The target is a SUKH-3 domain-containing protein from Actinomycetes.

Target sequence: MRGPWRMRFAEAGLIMHEAAERFLAEFGGLYVNVHGPGISVARTPFEFDPELLIGEEDRFTAWSEEIGRHIFPLGELDEGRHDLGIDEFSEIYLVDRWAATFGRMPQAMENLVLGVKPRRLTG

Starting nanobody (VHH), numbered sequentially along the chain: QVQLQESGGGLVQAGGSLRLSCAASGNILSSYATGWYRQAPGKEREFVAAIYSDGSTIYADSVKGRFTISRDNAKNTVYLQMNSLKPEDTAVYYCASNSKIYWGQGTQVTVSS

Predicted starting complex, target first:
């Protein structure tokens, strides 16, 4: 998937890695409209479109430095209340003023769909 | 634990050419996009070009048509071929892979008029 956001993120130092490339080739543009009780948290909608995260690059570079991984923007969770990102090992993160992990693909996708609470990262 | 080493900079006359190299230690370039950035004295670093794992490339508008980024996976090395150099291309050039977390020392390119 190639869009104008590639240049914007590259200008901010967020160069899309292979794991993000593969993820977005398969799931880019997907909107998943789930609701209701989940396994450990309520299920909420999510969407994969990096364009939604233009302007939030500093959040991703800051968390990437904090945890030592290259977290690339993917999209939004819960109507934009949280950002989603992916690192070079296909680990999926909730990104906000705090960060949490849904684990690595493919388990991370199941956790998003089924409402499994992501594990909060210290830092 | 990834180390990137830039080389190939130097002094060149306007209109000339240089080829920069970015060699990686460790197991990084076959799985990651690699980009070049540059920083002139007193300015912020700016994006120059990137090559992605699928071989696709992007370029800053200021260098399109003059610079070409390429990769040799066997040598674990990314190259920046710089043609038709201008004095405004004078800068320290850095390569980066997938993240701003890891930067080399850079290589100086000076283009004299």
């Amino acid at each position: 998937m190639r869009g104008p956001w590639r240049m914007r993120f590259a200008e901010a130092g967020l160069i899309m890695h292979e794991a993000a490339e593969r993820f977005l080739a398969e799931f880019g543009g997907l909107y998943v409209n789930v609701h209701g009780p989940g396994i450990s948290v309520a299920r909420t909608p999510f969407e994969f479109d990096p364009e939604l995260l233009i302007g939030e690059e500093d959040r991703f570079t800051a968390w990437s430095e904090e945890i030592g991984r290259h977290i690339f923007p993917l999209g939004e969770l819960d109507e934009g209340r949280h950002d989603l990102g992916i690192d070079e090992f296909s680990e999926i993160y909730l990104v906000d003023r705090w960060a949490a992990t849904f684990g690595r693909m493919p388990q991370a996708m199941e956790n998003l769909v089924l409402g499994v609470k992501p594990r909060r990262l210290t830092g | 634990q990834v180390q990137l080493q830039e080389s190939g900079g130097g002094l060149v006359q306007a209109g000339g050419s240089l080829r920069l190299s970015c060699a990686a230690s460790g197991n990084i370039l076959s799985s990651y996009a690699t980009g070049w950035y540059r920083q002139a004295p007193g300015k912020e670093r700016e994006f120059v070009a990137a090559i992605y794992s699928d071989g696709s490339t992007i370029y800053a508008d200021s260098v399109k048509g003059r610079f070409t980024i390429s990769r040799d996976n066997a040598k674990n090395t990314v190259y920046l071929q710089m043609n038709s150099l201008k004095p405004e291309d004078t800068a320290v050039y850095y390569c980066a892979s997938n993240s701003k977390i890891y930067w080399g020392q850079g290589t100086q390119v000076t283009v004299s008029s």

All structures and changes in binding described here are computed predictions, not measurements.

## Mutant 1: Y52F

Y52F removes the hydroxyl from a CDR2 ring that rests against target R6, I15 and M16. In the model, the edit renders the binder far stickier toward the target, and this mutant becomes the running best. F52 keeps the same partners, while binder D54 gains a backbone hydrogen bond to target E21 and binder N98 loses one to target H70. The site probably suits a ring that has no polar group to bury.

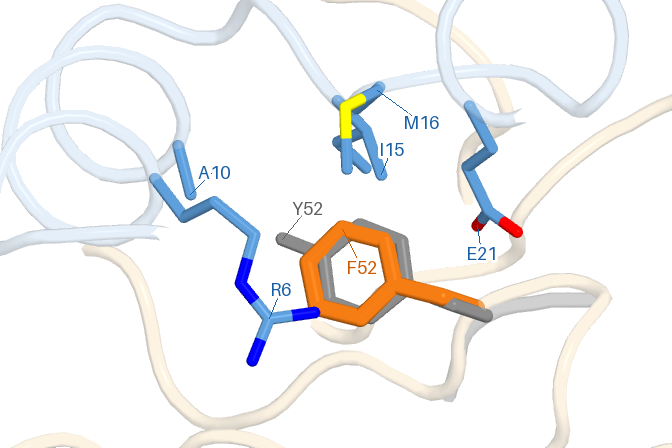
Y52F, with the old side chain in gray, the new one in orange, and target R6, A10, I15, M16 and E21 in blue. These views use one predicted model apiece and draw its polar contacts as dashes; the description keeps to bonds found in a majority of the models.

## Mutant 2: S31K

S31K places a long, positive side chain in CDR1, where serine only grazes target E18. The predicted effect on binding is strongly unfavorable, and the edit is dropped. K31 brushes target E18 and E88 without forming a salt bridge, and binder D54 loses its backbone hydrogen bond to target E21. Nearby acids apparently do not repay a charge that fails to pair with them.

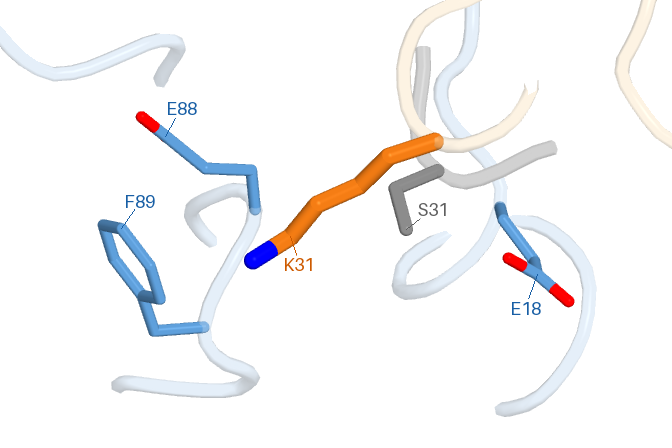
S31K beside target E18, E88 and F89.

## Mutant 3: S97N

S97N alters a CDR3 serine that has only marginal contact with target H70. With this edit, the modelled complex seems more tightly bound, so N97 joins F52 in the running best. N97 has no stable target contact, but binder I101 now lies against target E65. The benefit may be indirect, arising from the way CDR3 is held.

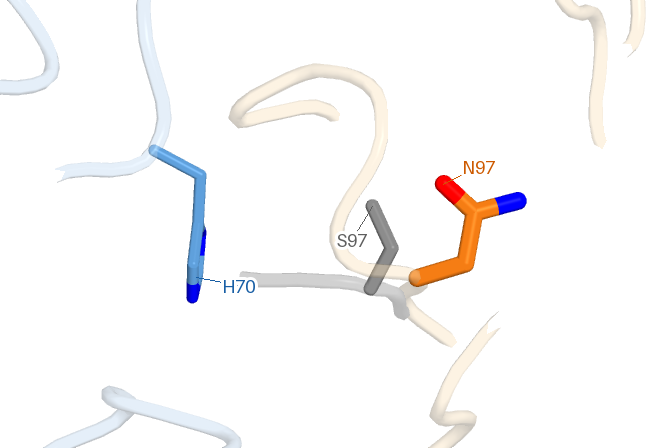
S97N with target H70.

## Mutant 4: I58V

I58V shortens a CDR2 side chain that lies against target R6 and M7. The binder is predicted to be about as sticky as the running best, and I58 is retained. V58 still meets M7 but no longer reaches R6, suggesting that this contact with the target arginine contributes little.

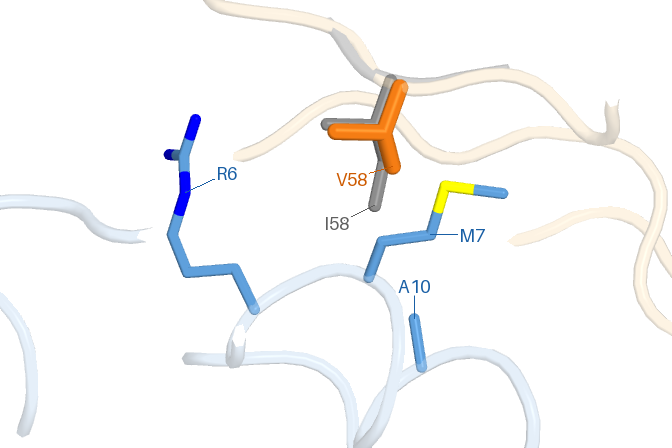
I58V near target R6, M7 and A10.

## Mutant 5: F52R, S53Y, S56Q, I58H

These edits all fall in CDR2. F52R and I58H replace hydrophobic residues that together cover target R6, M7, I15 and M16. S53Y replaces a serine that touches target E18 and bonds through its backbone to E21, and S56Q replaces one hydrogen-bonded to target R6. The computed call on binding is strongly unfavorable, and the set is discarded. The mutant cannot be placed reliably on the target. Arginine beside target R6 and I15 is a plausible liability, but no edit is isolated.

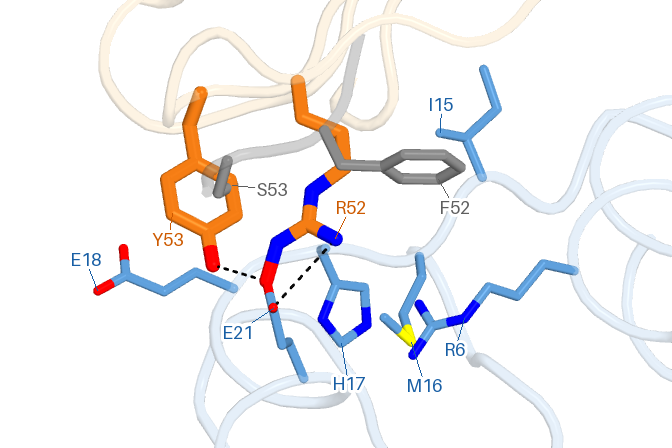
F52R and S53Y with target R6, I15, M16, H17, E18 and E21.

## Mutant 6: L29I, F52Y, S53W, I101F

L29I changes a CDR1 residue with no stable target contact, and F52Y restores the hydroxyl beside target R6, I15 and M16. S53W and I101F add rings where the old residues touch target E18 and E21, and S64 and E65, respectively. The predicted complex seems more loosely bound, and the running best stands.

W53 spreads over target M16, H17, E18 and E21, and F101 extends to target G68, R69 and H70. However, Y52 loses target M16, and the salt bridge from binder D54 moves from target R2 to R6. Broader contact evidently need not help. Given mutant 1, the restored tyrosine may bear part of the cost.

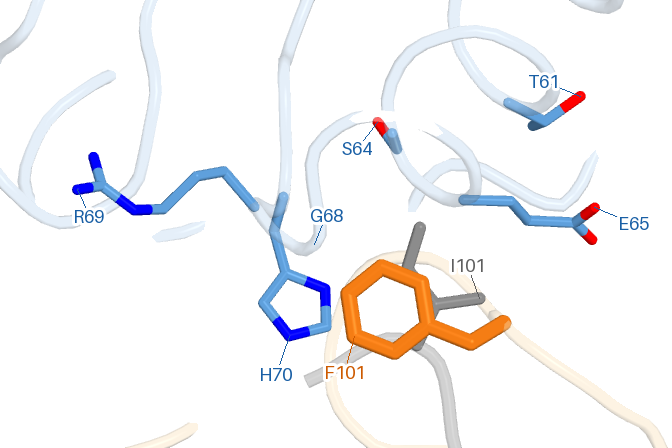
I101F with target T61, S64, E65, G68, R69 and H70.

## Mutant 7: S99H

S99H puts an imidazole at a CDR3 position with no persistent target contact. The edit is predicted to leave the binder far less sticky and is not kept. H99 forms a backbone hydrogen bond to target H70, and binder Y32 meets target E88, but binder I101 loses target S64 and E65. The larger side chain may rearrange CDR3 at the expense of its hold on that helix.

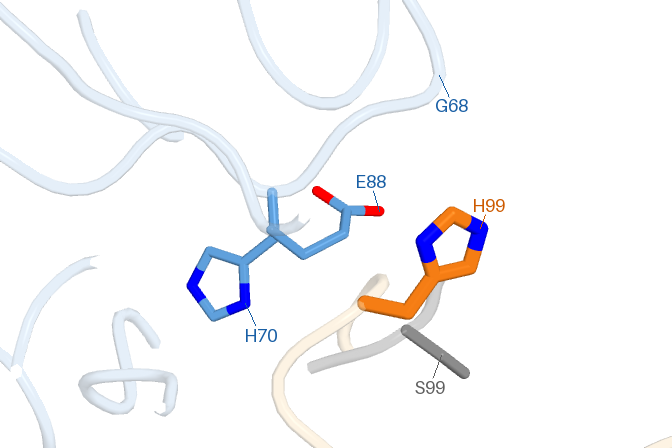
S99H near target G68, H70 and E88.

## Mutant 8: S30G, F52L, S56Y, N98Y

S30G alters a CDR1 serine with no settled partner, and F52L removes the ring against target R6, I15 and M16. S56Y replaces a hydrogen-bond partner of target R6, and N98Y enlarges a CDR3 residue resting on target H17 and H70. The binding prediction is strongly unfavorable, and none of the edits is carried forward. No dependable binding arrangement emerges, so contacts cannot show whether the lost ring, the added bulk or something else is responsible.

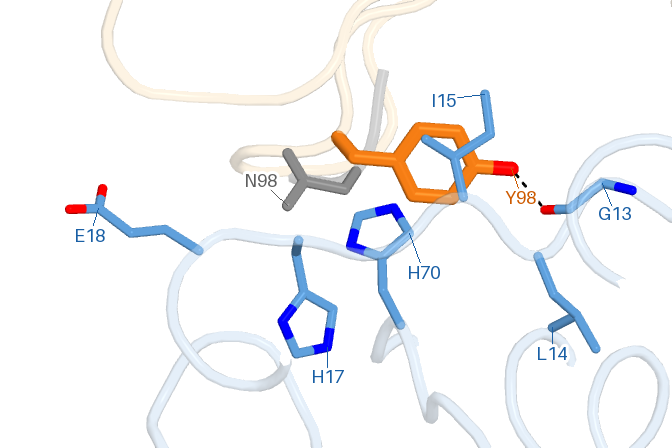
N98Y with target G13, L14, I15, H17, E18 and H70.

## Mutant 9: L29I, F52I, I58R, A96L

L29I, at a position without stable contact, accompanies F52I and I58R, which alter the binder's cover over target R6, M7, I15 and M16. A96L enlarges a CDR3 residue that skims target I15. The computed complex seems far more loosely bound, and the running best is unchanged. The binder's placement is uncertain. Loss of the ring and repulsion between R58 and target R6 are possible causes that this mutant cannot separate.

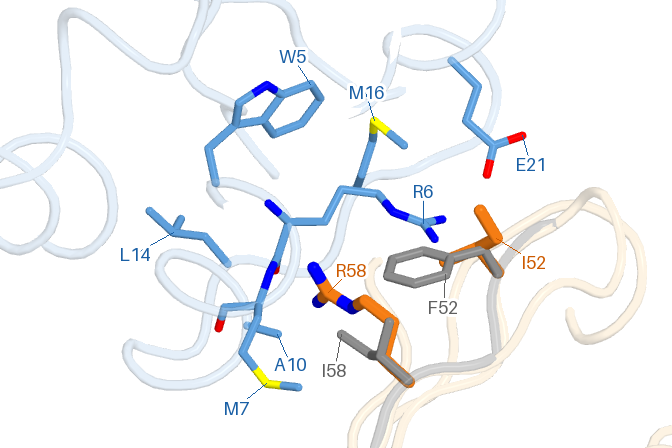
F52I and I58R laid onto the earlier design's pose, with target residues including R6, M7, A10 and M16.

## Mutant 10: S31F

S31F substitutes an aromatic ring for the CDR1 serine that grazes target E18. The modelled binder is neither clearly more nor less sticky, and the edit is not adopted. F31 finds no lasting partner. Binder S30 gains a hydrogen bond to target H70 and binder S99 pairs its backbone with that of target G13, while binder N98 loses target H17. These changes may roughly cancel.

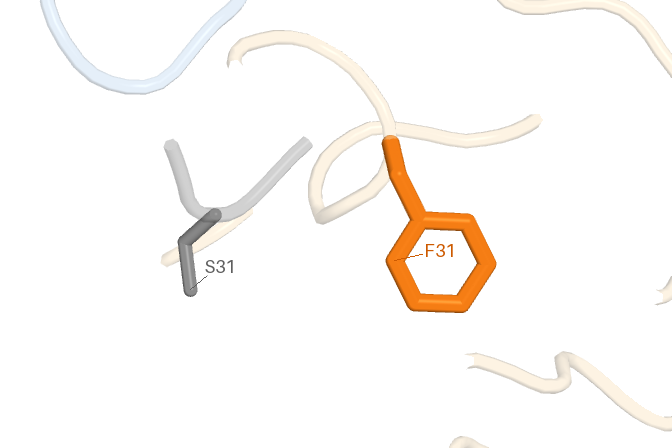
S31F, with the old binder laid onto the new pose and no target residue close enough to draw.

## Mutant 11: L29Q

L29Q makes a CDR1 position polar where leucine has no stable target contact. The call on predicted binding is neutral, and L29 stays. Q29 likewise finds no partner on the target, which probably explains the tolerance.

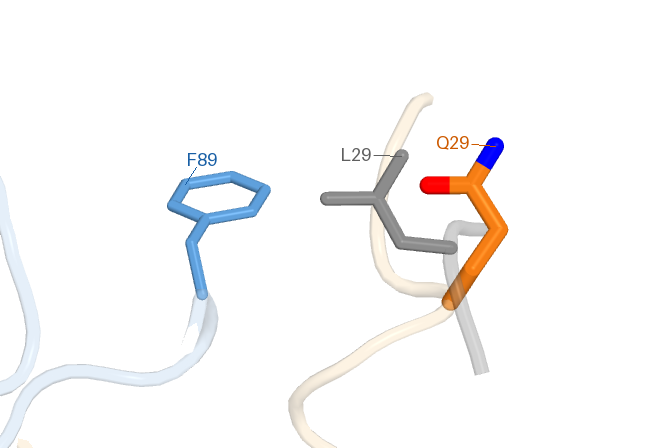
L29Q with target F89.

## Mutant 12: S31I, A33G, N98G, I101S

In CDR1, S31I enlarges the serine near target E18, and A33G removes a methyl group from against target I15. In CDR3, N98G removes the side chain on target H17 and H70, and I101S shrinks the one on target S64 and E65. With these edits, the predicted complex seems more tightly bound, and all of them enter the running best.

I31 and G98 form backbone-to-backbone hydrogen bonds with target E18 and I15, respectively, while G33 only skims target I15 to H17. S101 hydrogen-bonds to target E65. Binder Y32 settles against target H70 and E88, hydrogen-bonding to the latter. Smaller side chains may let the main chains approach, and a hydroxyl suits a glutamate, but no single edit can be credited.

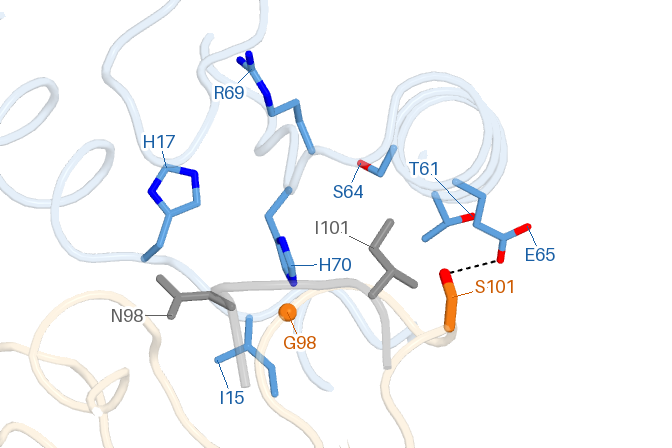
N98G and I101S with target residues including I15, H17, S64, E65 and H70.

## Mutant 13: Y32L, S53R, G98T, S101K

Y32L removes the ring on target H70 and E88, and S53R adds a charge beside target E18 and E21. G98T and S101K enlarge residues hydrogen-bonded to target I15 and E65, respectively. Together they are predicted to render the binder far less sticky, and they are discarded. No reliable pose is obtained, so the cause is unresolved. Adding positive residues near target glutamates is apparently not enough to sustain this interface.

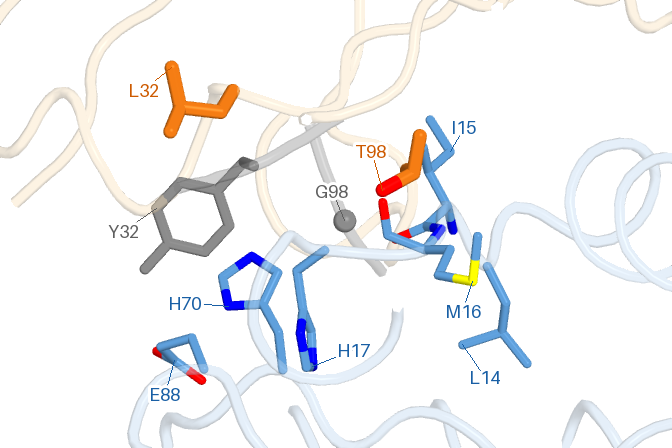
G98T and Y32L laid onto the earlier design's pose, with target residues including I15, H17, H70 and E88.

## Mutant 14: S99G

S99G trims a CDR3 serine that lightly brushes target G13, T61, S64 and H70. The computed effect on binding is neutral, so S99 remains. G99 makes a backbone-to-backbone hydrogen bond with target G13, and the backbone of binder G98 gains a bond to target H70. The extra flexibility of adjacent glycines may offset these gains.

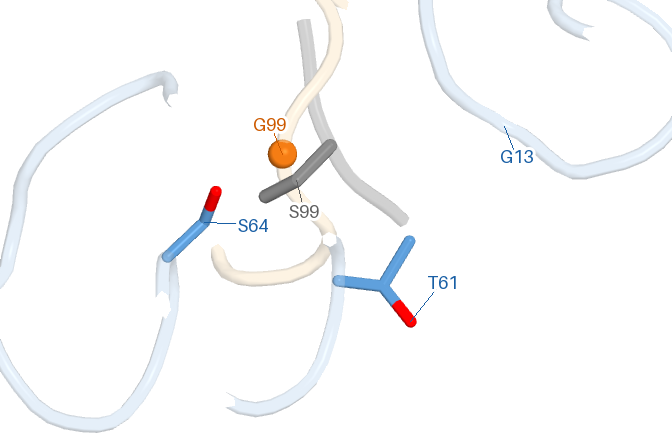
S99G near target G13, T61 and S64.

## Mutant 15: I31E, G98Q, S99L, K100Y

I31E and G98Q alter residues whose backbones pair with target E18 and I15, respectively. S99L and K100Y alter CDR3 residues with only glancing contacts, both including target G13. The modelled complex seems far more loosely bound, and the running best stands.

E31 keeps its backbone bond, whereas Q98 loses the bond to I15 and rests on target H70. L99 meets target T61, and Y100 touches target H70 and bonds to the G68 backbone. Binder S53 gains a hydrogen bond to target E21, but binder Y32 loses its bond to target E88 and binder I58 leaves target R6. Crowding in CDR3 and an acid near target E18 could both contribute.

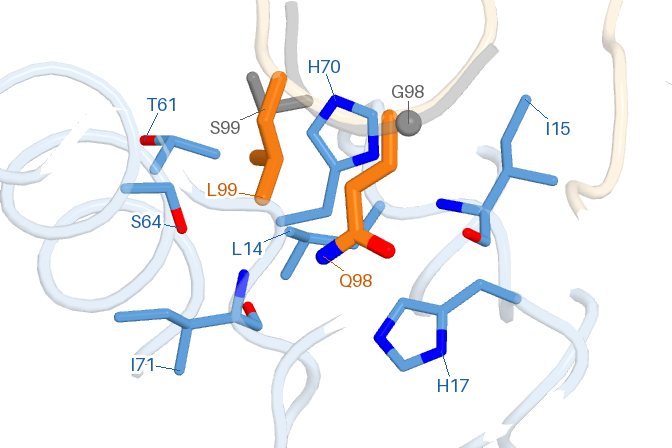
S99L and G98Q with target residues including I15, H17, T61, S64 and H70.

## Mutant 16: Y32K

Y32K replaces the CDR1 tyrosine that lies against target H70 and E88 and hydrogen-bonds to E88. In the prediction, the binder becomes far less sticky, and Y32 is retained. K32 turns to target E18 and forms a salt bridge, while binder I31 loses its backbone bond to that residue. The ion pair seems a poor substitute for the tyrosine's contacts and the backbone pairing.

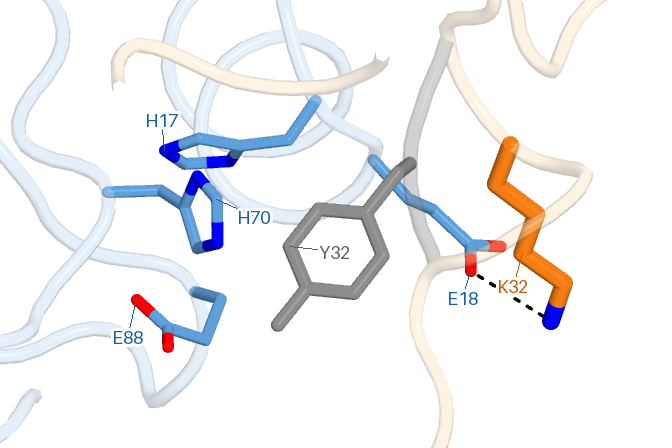
Y32K with target H17, E18, H70 and E88.

## Mutant 17: D54A

D54A removes a CDR2 carboxylate close to the like-charged target E21, which D54 also touches and hydrogen-bonds through its backbone. The call on predicted binding is strongly unfavorable, and D54 stays. The binder shifts on the target, A54 has no stable contact, and binder S56 loses its hydrogen bond to target R6. Aspartate may help organize CDR2 near target R2 and R6, its salt-bridge partners in earlier designs, and so outweigh the repulsion.

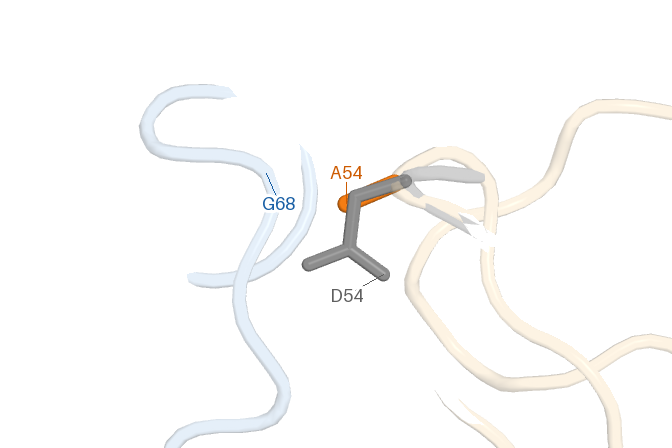
D54A with target G68, the old binder laid onto the new pose.

## Mutant 18: T34S, S53G, G98N, K100G

T34S in CDR1 and K100G in CDR3 trim residues that graze target I15 and G13, respectively. S53G alters the serine on target E18 and E21, and G98N restores asparagine where the backbone pairs with target I15. The predicted complex seems far more loosely bound, and the edits are not kept.

N98 retains the backbone pairing and adds packing and hydrogen bonds with target I15 and H70. G53 and G100 pair with the backbone of target M16 and G13, respectively. Binder A50 and S99 gain contacts with target I15 and T61, while binder Y37 leaves target I15 and binder I58 leaves target R6. These contacts do not readily explain so large a loss, although the new glycines may make the loops costlier to order.

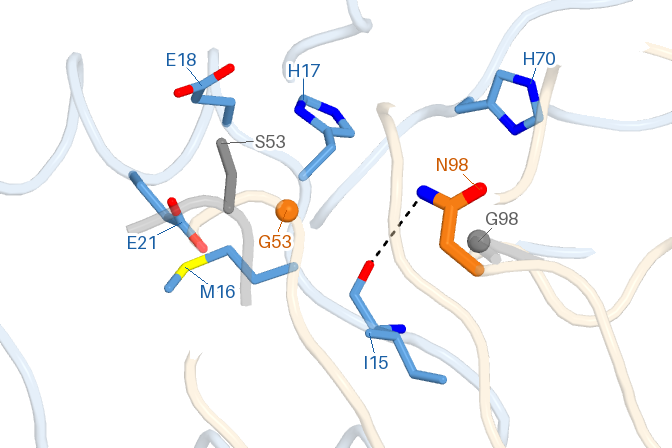
G98N and S53G with target I15, M16, H17, E18, E21 and H70.

## Overall best design

The overall best is mutant 12, which carries S31I, A33G, Y52F, S97N, N98G and I101S. It is predicted to bind far better than the starting nanobody, and its interface is modelled with confidence.

Final sequence: QVQLQESGGGLVQAGGSLRLSCAASGNILSIYGTGWYRQAPGKEREFVAAIFSDGSTIYADSVKGRFTISRDNAKNTVYLQMNSLKPEDTAVYYCANGSKSYWGQGTQVTVSS

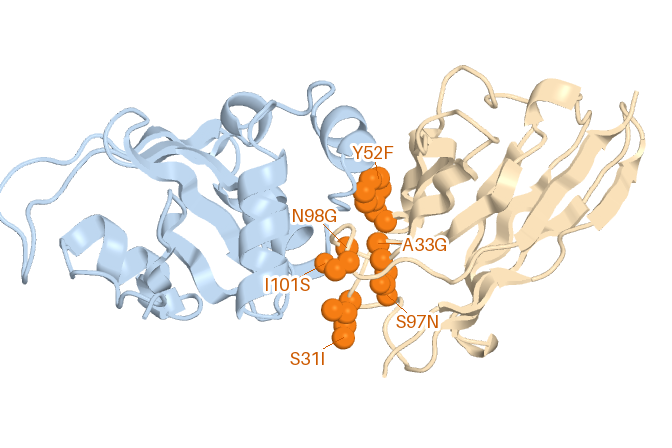
The whole final complex, with the target in pale blue, the binder in pale orange and the side chains that differ from the start as orange spheres.

## What the predictions favor

The predictions favor hydrophobic cover over the target's R6 to E11 helical stretch and the neighboring I15 and M16. Binder position 52 does best with phenylalanine, supported by I58, where valine serves about equally. Framework Y37 and F47 also cover this surface, although neither is varied.

Around this patch, the favored binder keeps a tyrosine at 32 against target H70 and E88, and an aspartate at 54 despite nearby target E21. Binder S53 and S56 supply hydrogen bonds to target E21 and R6, and N97 appears to help indirectly. Binder I31, G33, G98 and S101 are favored as a group, giving backbone pairing with the target's I15 to E18 segment and a hydroxyl for target E65. Position 99 is best kept small.

The predictions disfavor lysine at binder 31 or 32, histidine at 99 and alanine at 54. Combinations that replace F52 or enlarge G98 also fare poorly, though other edits accompany them. An added salt bridge or a broader contact does not by itself improve predicted binding to this target.